Student: How does an antibody grip a site where helices give way to loops, and charged side chains, greasy ones and polar backbone all sit side by side? The target is a carboxymuconolactone decarboxylase family protein.

Target sequence: MAPNEQAQKNHDELFPNHVSTVAVTDPELIEIFDNFAFDELLRTTKLDIRTRLMVQLAAIIACQAVREYRAMLGAALNVGVTPIEAKEILYHAVPYVGIARAYDFIQATNEVMMERGIEIPLPA

Starting antibody Fv: VH: QVQLVQSGAEVKKPGASVKVSCKASGYTSTKDMIHWVRQAPGQGLEWMGYIYIGNGITKYNEKFKGKATMTSDTSASTAYMELSSLRSDDTAVYYCARLAPDGIAFGYWGQGTTVTVSS VL: DIVMTQSPSTLSASVGDRVTITCKASQSIFRYLAWYQQKPGKAPKLLISDATTLQSGVPSRFSGSGSGTEFTLTISSLQPDDFATYFCQQHFNLPRTFGQGTKLEIK

A model of the two together, with the target as the first chain:
């Protein structure tokens, strides 16, 4: 009960060091989701990996899924989304989600970046 | 121009402590994170941690918790590192460093402070 | 902690030689690899960041390549000033970790 090899490869490109607890507790769901998200959906995509992750970060902010945001922000930084670009994605979401809903994401962003040794505040 | 000027060499006996300073200049007030890196004689480099001079926020390499204490003096633009309970294997050159502009690699280094622990 | 392993530990070469130093990471660090040069009694000097980005004032005979877990520093035509110790360093996460060094000696 594991995702197919292509899905595993594409997942590990973003999360090479990640061990998912959900994959242990809910393996059937994760197999289905990963085969869709990390293989089937990607077979026809025209967005490069960096652009795809930037779009996904905005969607996750809109869904208010801060735990998933932390993981996806890490993946975005891994593939070359810059710290400044990541902050701007969040800032441009504020007019649509509101500042009150953005606060947890501001904190999560700074925490992820500081764990990476990125100096906060970012350069102007 | 960014400059990091460290305190002078120290010779200590085992069991003593030492406090190394790193004075930062050429900064804007918003760029005040200082890293500490050590190099034992003939050895490679080890990252020890960082401190923000302005607010004192620190991060330590787990290896040096209990050995090293980083503090700062905002008004003097100075970072300090104190090493306690010195042993002969604490003999090293201790560098302060900061990140290059637009990067996360160490672009600016102090001249180093040699700490010698001898019986 | 991410272990950085350099090879060779010592390299003997002559002026004009092309030399290559390699660095392996114990896990993917993507492009987040720096190279430093250190001469005796001096602080390290940053040569390359982000695997390939040459720092200002560093001669163009230095170049870096690689991504993921394997990286190289190349000196295309060795000069007398280039005899030094070279370190790689990952700047992907904390703790920052360095390779053990490669001493480049005159043959």
């Amino acid at each position: 009960m594991a995702p197919n090899e292509q899905a595993q490869k594409n997942h590990d490109e973003l999360f090479p060091n990640h061990v998912s607890t959900v994959a242990v507790t809910d393996p059937e769901l994760i197999e289905i989701f990963d085969n869709f998200a990390f293989d089937e959906l990607l077979r026809t995509t025209k967005l490069d990996i960096r652009t795809r992750l930037m779009v996904q970060l905005a969607a996750i902010i809109a869904c208010q899924a801060v735990r998933e945001y932390r993981a996806m922000l890490g993946a975005a930084l891994n593939v070359g989304v810059t710290p400044i670009e990541a902050k701007e994605i969040l800032y441009h979401a504020v007019p649509y989600v509101g500042i009150a809903r953005a606060y947890d994401f501001i904190q999560a962003t700074n925490e992820v970046m500081m764990e990476r040794g990125i100096e906060i505040p970012l350069p102007a | 121009q960014v400059q990091l000027v460290q305190s002078g060499a120290e010779v200590k006996k085992p069991g003593a402590s030492v406090k190394v300073s790193c004075k930062a200049s050429g900064y804007t007030s918003t760029k005040d994170m200082i890293h500490w890196v050590r190099q034992a004689p003939g050895q490679g480099l080890e990252w020890m941690g960082y401190i923000y001079i302005g607010n004192g926020i620190t991060k330590y390499n787990e290896k040096f918790k209990g050995k090293a204490t980083m503090t700062s003096d905002t008004s003097a633009s100075t970072a300090y590192m104190e090493l306690s309970s010195l042993r002969s294997d604490d003999t090293a050159v201790y560098y302060c460093a900061r990140l290059a502009p637009d990067g996360i690699a160490f672009g600016y280094w102090g001249q180093g402070t040699t700490v010698t622990v001898s019986s | 902690d991410i272990v950085m392993t350099q090879s060779p530990s010592t390299l003997s070469a002559s002026v004009g030689d092309r030399v290559t130093i390699t660095c392996k990471a114990s896990q993917s660090i993507f492009r987040y690899l720096a190279w430093y040069q250190q001469k005796p009694g001096k602080a390290p000097k940053l040569l390359i960041s982000d695997a390939t980005t040459l720092q200002s004032g560093v001669p163009s005979r230095f170049s870096g390549s690689g991504s993921g877990t394997e990286f190289t520093l190349t000196i295309s035509s060795l000069q007398p000033d280039d005899f030094a110790t070279y370190f790689c360093q990952q700047h992907f996460n904390l703790p920052r970790t360095f390779g053990q060094g490669t001493k480049l000696e005159i043959k």

Tutor: It has to cover nonpolar surface while finding partners for the polar groups it buries. Every structure and binding effect here is computed, not measured. H: and L: mark the antibody's heavy and light chains, unprefixed residues are the target's, and numbering is sequential along each chain.

Student: Could you help me understand how H:I104Q, in CDR-H3, affects recognition?

Tutor: Predicted recognition improves. Glutamine rests against Ile118, as isoleucine does, so the local contact doesn't explain the gain. Elsewhere, H:Tyr52 reaches Leu122, L:Leu94 meets Arg116, and H:Asn55 hydrogen-bonds to the Pro123 backbone. This mutant becomes the baseline.

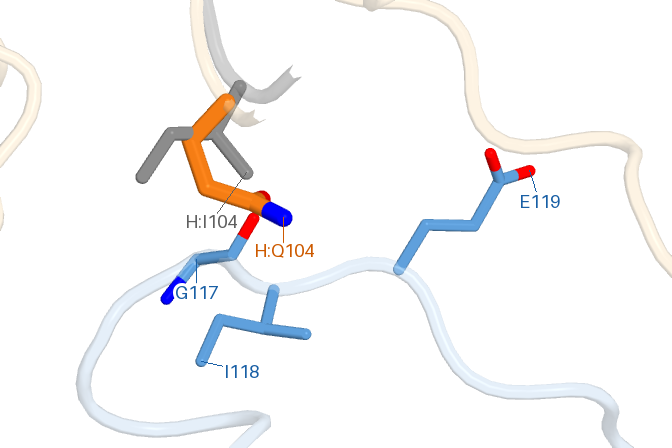
H:I104Q near Ile118, with the old side chain gray, the new one orange and target residues blue. The close-ups each come from a single predicted structure, whose polar contacts are dashed; the text follows the consensus of the predictions, so the two can differ.

Student: Is H:D32S with L:F30V and L:Y32L enhancing, neutral or detrimental for affinity?

Tutor: Enhancing, by prediction. In CDR-L1, the smaller valine keeps Pro16 and Asn78, while leucine keeps Asn78 but gives up tyrosine's hydrogen bond to the Leu77 backbone. In CDR-H1, serine only grazes Glu119, and both it and H:Met33 lose backbone hydrogen bonds to that residue. H:Met33 gains Gly117 and Ile118, H:Lys31 replaces H:Tyr52 against Leu122, and the Pro123 bond goes. No single substitution can take the credit, and all three join the baseline.

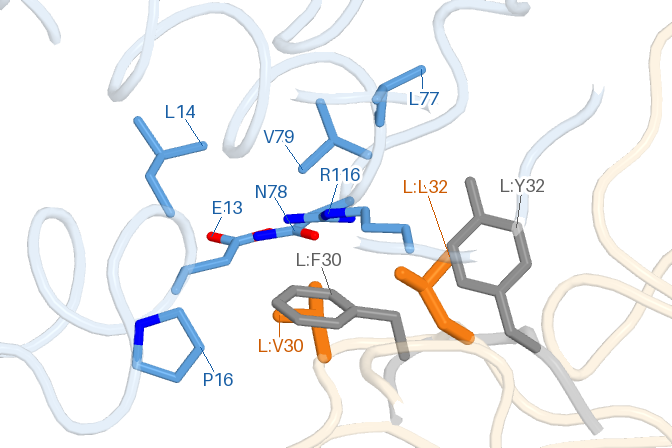
L:F30V and L:Y32L near Pro16, Leu77 and Asn78.

Student: Does combining H:Y52Q, H:L99Q and H:D102S damage the interface?

Tutor: Yes, predicted binding suffers badly, and the mutant cannot be placed reliably. In the baseline, H:Tyr52 of CDR-H2 lies along Met114, Glu119 and Ile120, bonding to the Ile120 backbone. In CDR-H3, H:Leu99 touches Ile118, and H:Asp102 hydrogen-bonds to Thr82 and the Ile84 backbone. Disturbing all three probably costs both nonpolar cover and polar anchoring.

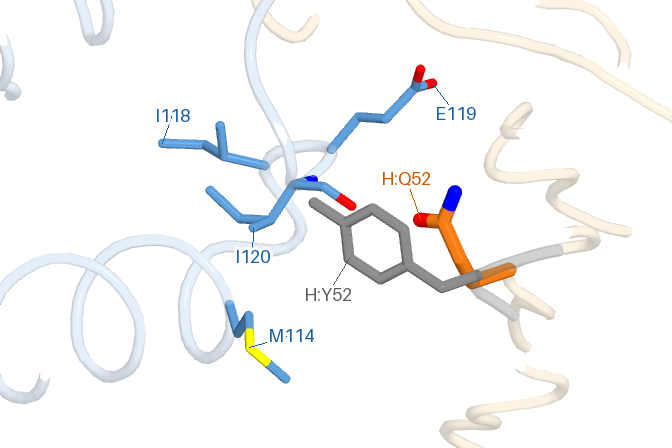
H:Y52Q near Met114, Glu119 and Ile120.

Student: Is the mutant with H:M33I and H:Q104I predicted to bind more strongly?

Tutor: No, it is predicted to bind far more weakly, with no trustworthy arrangement. Baseline H:Gln104 now hydrogen-bonds to the Leu77 backbone, which an isoleucine side chain cannot do. A branched residue may also follow Gly117, Ile118 and Glu119 less well than flexible H:Met33.

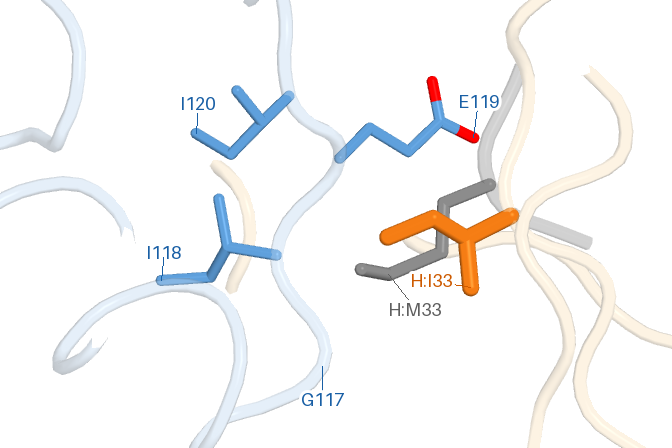
H:M33I near Gly117, Ile118 and Glu119.

Student: With H:Q104R and L:L32Y, should we expect improvement?

Tutor: No, expect a steep decline, with the binding geometry uncertain. H:Gln104 and L:Leu32 contact the neighbours Leu77 and Asn78, so enlarging both may crowd that spot. Tyrosine fits in the starting design, which casts suspicion on arginine or the pairing.

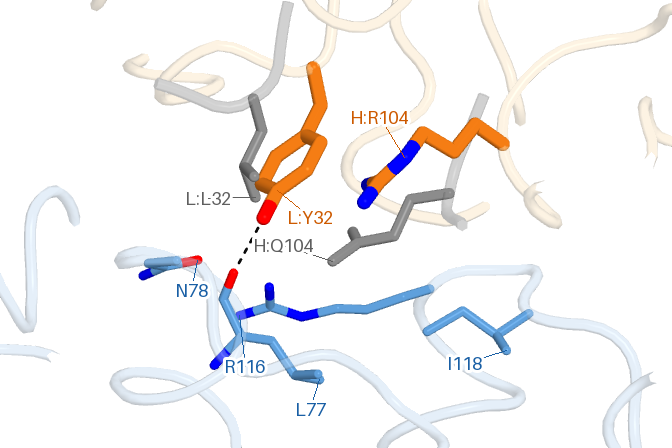
L:L32Y and H:Q104R near Leu77, Asn78 and Ile118.

Student: Real talk, is H:L99N bad news for binding?

Tutor: Yes, modelled binding suffers. Asparagine trades leucine's contact with Ile118 for a hydrogen bond to the Gly117 backbone. Meanwhile H:His35 loses its own bond to Gly117, and H:Gln104 its bond to Leu77. The new bond apparently cannot repay those losses.

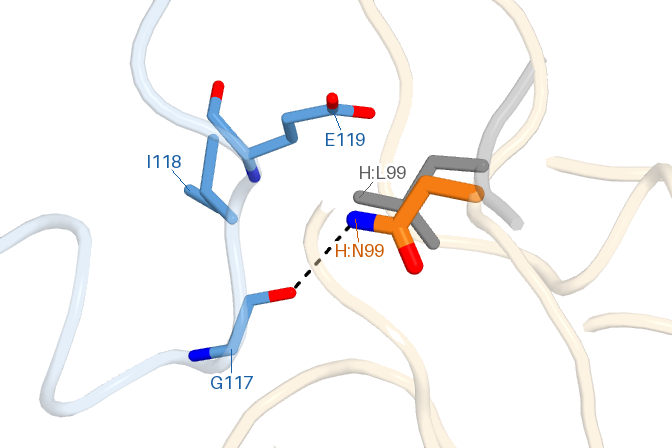
H:L99N near Gly117, Ile118 and Glu119.

Student: What do H:Y52R and L:R96E do to recognition?

Tutor: Predicted recognition suffers severely, and no dependable complex emerges. L:Arg96, in CDR-L3, normally donates hydrogen bonds to the backbone of Arg116 and Gly117, which glutamate cannot do. Arginine may also be a poor stand-in for the flat ring of H:Tyr52.

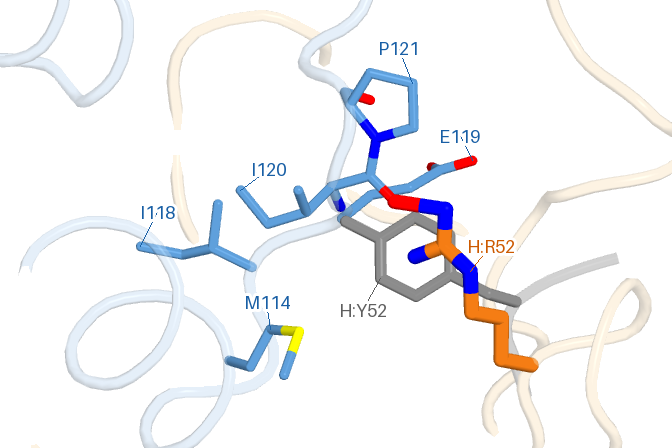
H:Y52R near Met114, Glu119 and Ile120.

Student: How would you classify H:K31F, in CDR-H1?

Tutor: Neutral for predicted affinity. Either side chain leans on Leu122, so the ring may offer little beyond lysine's hydrocarbon stem. The baseline keeps lysine.

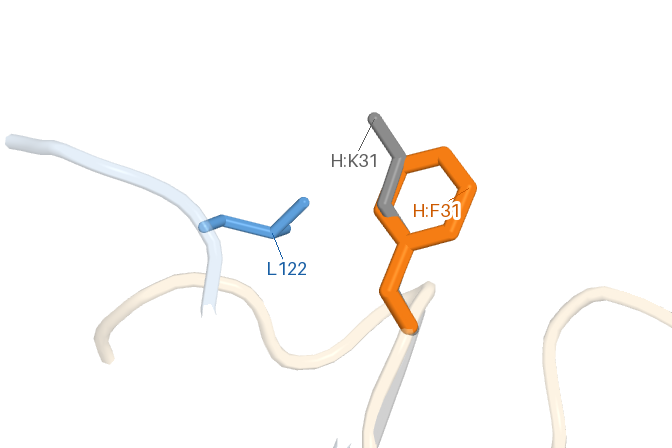
H:K31F near Leu122.

Student: Does H:K31F with H:L99F and H:Q104I harm the interface?

Tutor: Yes, binding is expected to suffer greatly. H:Phe31 shifts to Pro121, and H:Ile104 touches Pro83 in place of Leu77 and Ile118. H:Phe99 covers Gly117 as well as Ile118, while H:Met33 and H:His35 lose Gly117. The larger ring may displace its neighbours, though its effect isn't isolated.

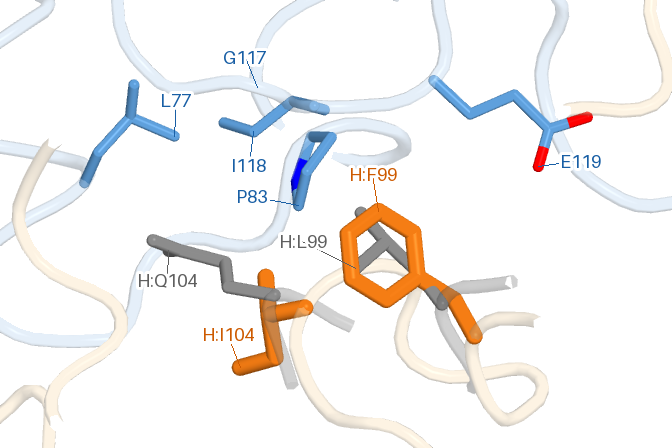
H:L99F and H:Q104I near Leu77, Pro83, Gly117 and Ile118.

Student: Does the mutant with H:G103S, L:F92W and L:L94Y bind more strongly?

Tutor: No, far more weakly by prediction, and its placement is doubtful. In the baseline, H:Gly103 skims Pro83 and Ile118, L:Phe92 meets Pro16 and Asn78, and L:Leu94 lies along Glu115 to Gly117. Each substitution adds bulk, perhaps more than fits.

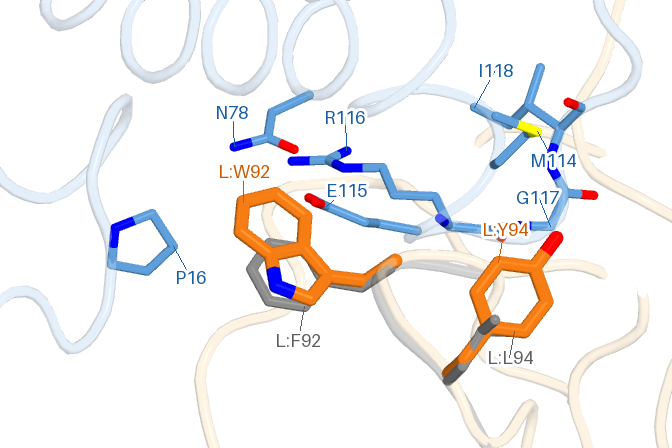
L:F92W and L:L94Y, overlaid on the baseline's pose, near Pro16, Asn78 and Glu115 to Gly117.

Student: Should we expect H:M33A to improve the binder?

Tutor: No, expect a large decline, with no convincing bound structure. Alanine lacks methionine's reach across Gly117, Ile118 and Glu119. As this substitution comes alone, it suggests that this cover matters greatly.

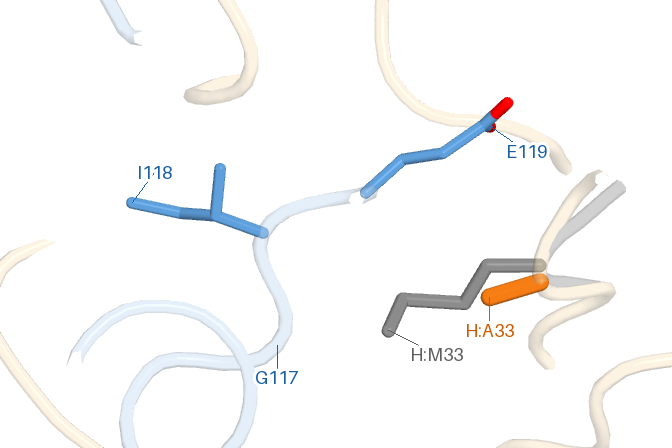
H:M33A, overlaid on the baseline's pose, near Gly117, Ile118 and Glu119.

Student: Are H:L99W, L:L32R and L:L94I together bad news?

Tutor: Yes, predicted binding drops sharply, leaving the new contacts unknown. These leucines sit against Ile118, Asn78 and the stretch around Arg116, respectively. Tryptophan's bulk, arginine's charge or isoleucine's earlier branching could each spoil the fit.

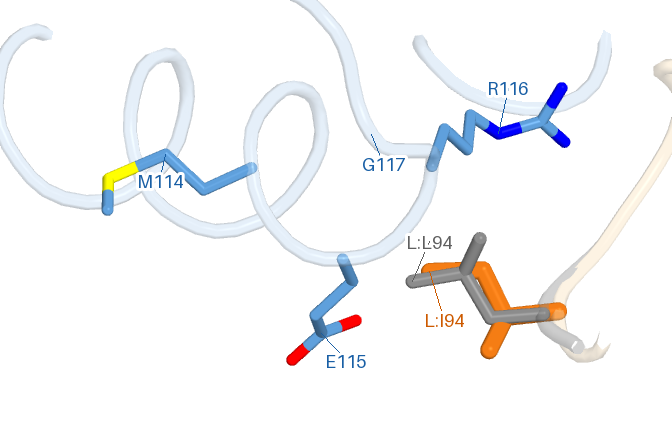
L:L94I near Glu115, Arg116 and Gly117.

Student: How does recognition respond to H:Y50S with L:S28R?

Tutor: It is predicted to suffer. L:Arg28 keeps serine's contact with Pro16 and its backbone hydrogen bond to Asn17. H:Ser50, in CDR-H2, loses tyrosine's bond to the Met114 backbone and its contact with Gly117, making that shortening the likelier cause.

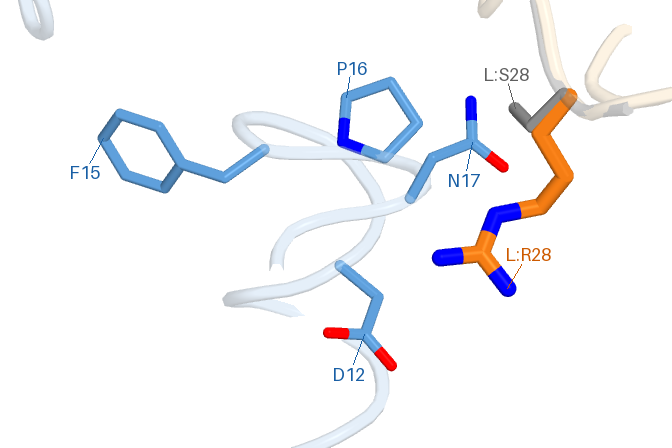
L:S28R near Pro16 and Asn17.

Student: Is L:R96P enhancing, neutral or detrimental?

Tutor: Detrimental to computed affinity. Proline cannot donate arginine's hydrogen bonds to the Arg116 and Gly117 backbone. H:Met33 also loses Gly117 and Ile118, and H:Lys31 loses Leu122. New CDR-H2 contacts along Leu122 to Ala124 seem not to compensate.

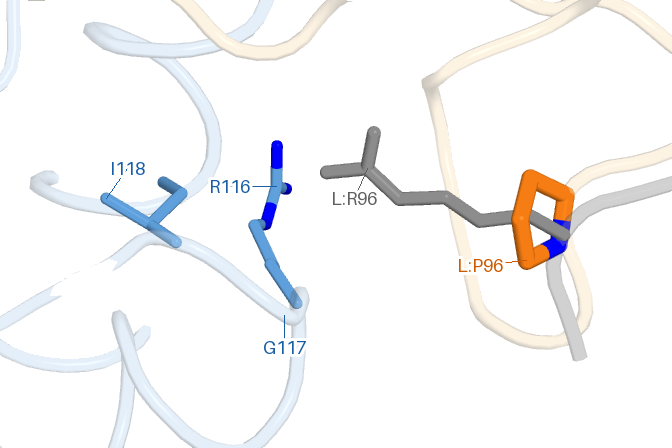
L:R96P near Arg116, Gly117 and Ile118.

Student: Can you tell me whether H:K31F with H:N55F damages the interface?

Tutor: No, it is predicted to benefit binding. H:Phe31 keeps Leu122, and neither H:Asn55 nor H:Phe55, in CDR-H2, holds a lasting target contact. Elsewhere, H:Tyr27 gains Ala124 and H:Ile57 gains Met114. Since H:K31F alone is neutral, H:N55F or the pairing probably helps indirectly. Both join the baseline.

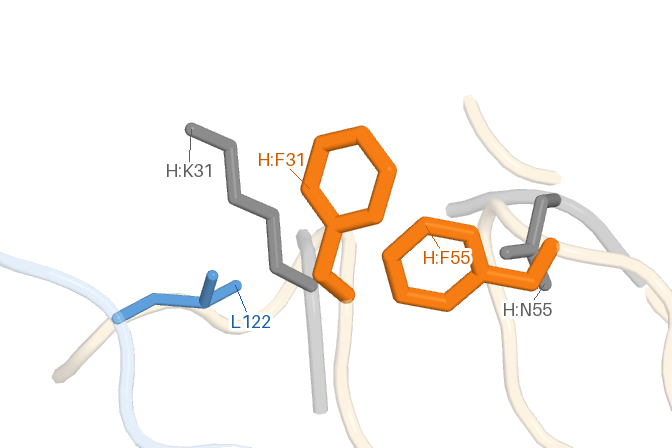
H:K31F and H:N55F, shown with Leu122.

Student: Which design comes out best overall?

Tutor: This last mutant, carrying H:K31F, H:D32S, H:N55F, H:I104Q, L:F30V and L:Y32L. It is predicted to bind far better than the start, with a confidently modelled interface.

Final sequence: VH: QVQLVQSGAEVKKPGASVKVSCKASGYTSTFSMIHWVRQAPGQGLEWMGYIYIGFGITKYNEKFKGKATMTSDTSASTAYMELSSLRSDDTAVYYCARLAPDGQAFGYWGQGTTVTVSS VL: DIVMTQSPSTLSASVGDRVTITCKASQSIVRLLAWYQQKPGKAPKLLISDATTLQSGVPSRFSGSGSGTEFTLTISSLQPDDFATYFCQQHFNLPRTFGQGTKLEIK

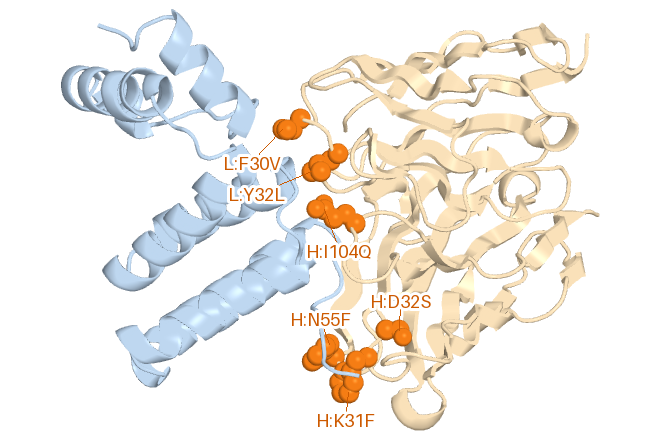
The final complex, with the target pale blue, the binder pale orange and the changed side chains as orange spheres.

Student: So what does this target want from a binder?

Tutor: The predictions favor a close grip on Met114 to Ile120. Flexible H:Met33, aliphatic H:Leu99 and L:Leu94, and aromatic H:Tyr52 supply the cover. H:His35, H:Tyr50, H:Tyr52 and L:Arg96 hydrogen-bond to its backbone, while H:Arg98 forms a salt bridge with Glu119.

Alongside, they favor polar H:Gln104 and H:Asp102, bonding at Leu77 and Thr82, and compact nonpolar CDR-L1 residues facing Pro16 and Asn78. Phenylalanines at H:31 and H:55 help as a pair.

They argue against shortening H:Met33, making H:Leu99 polar, or removing the side chains that bond to the target's backbone. Extra bulk in the centre also looks risky, though that evidence comes only from combined substitutions.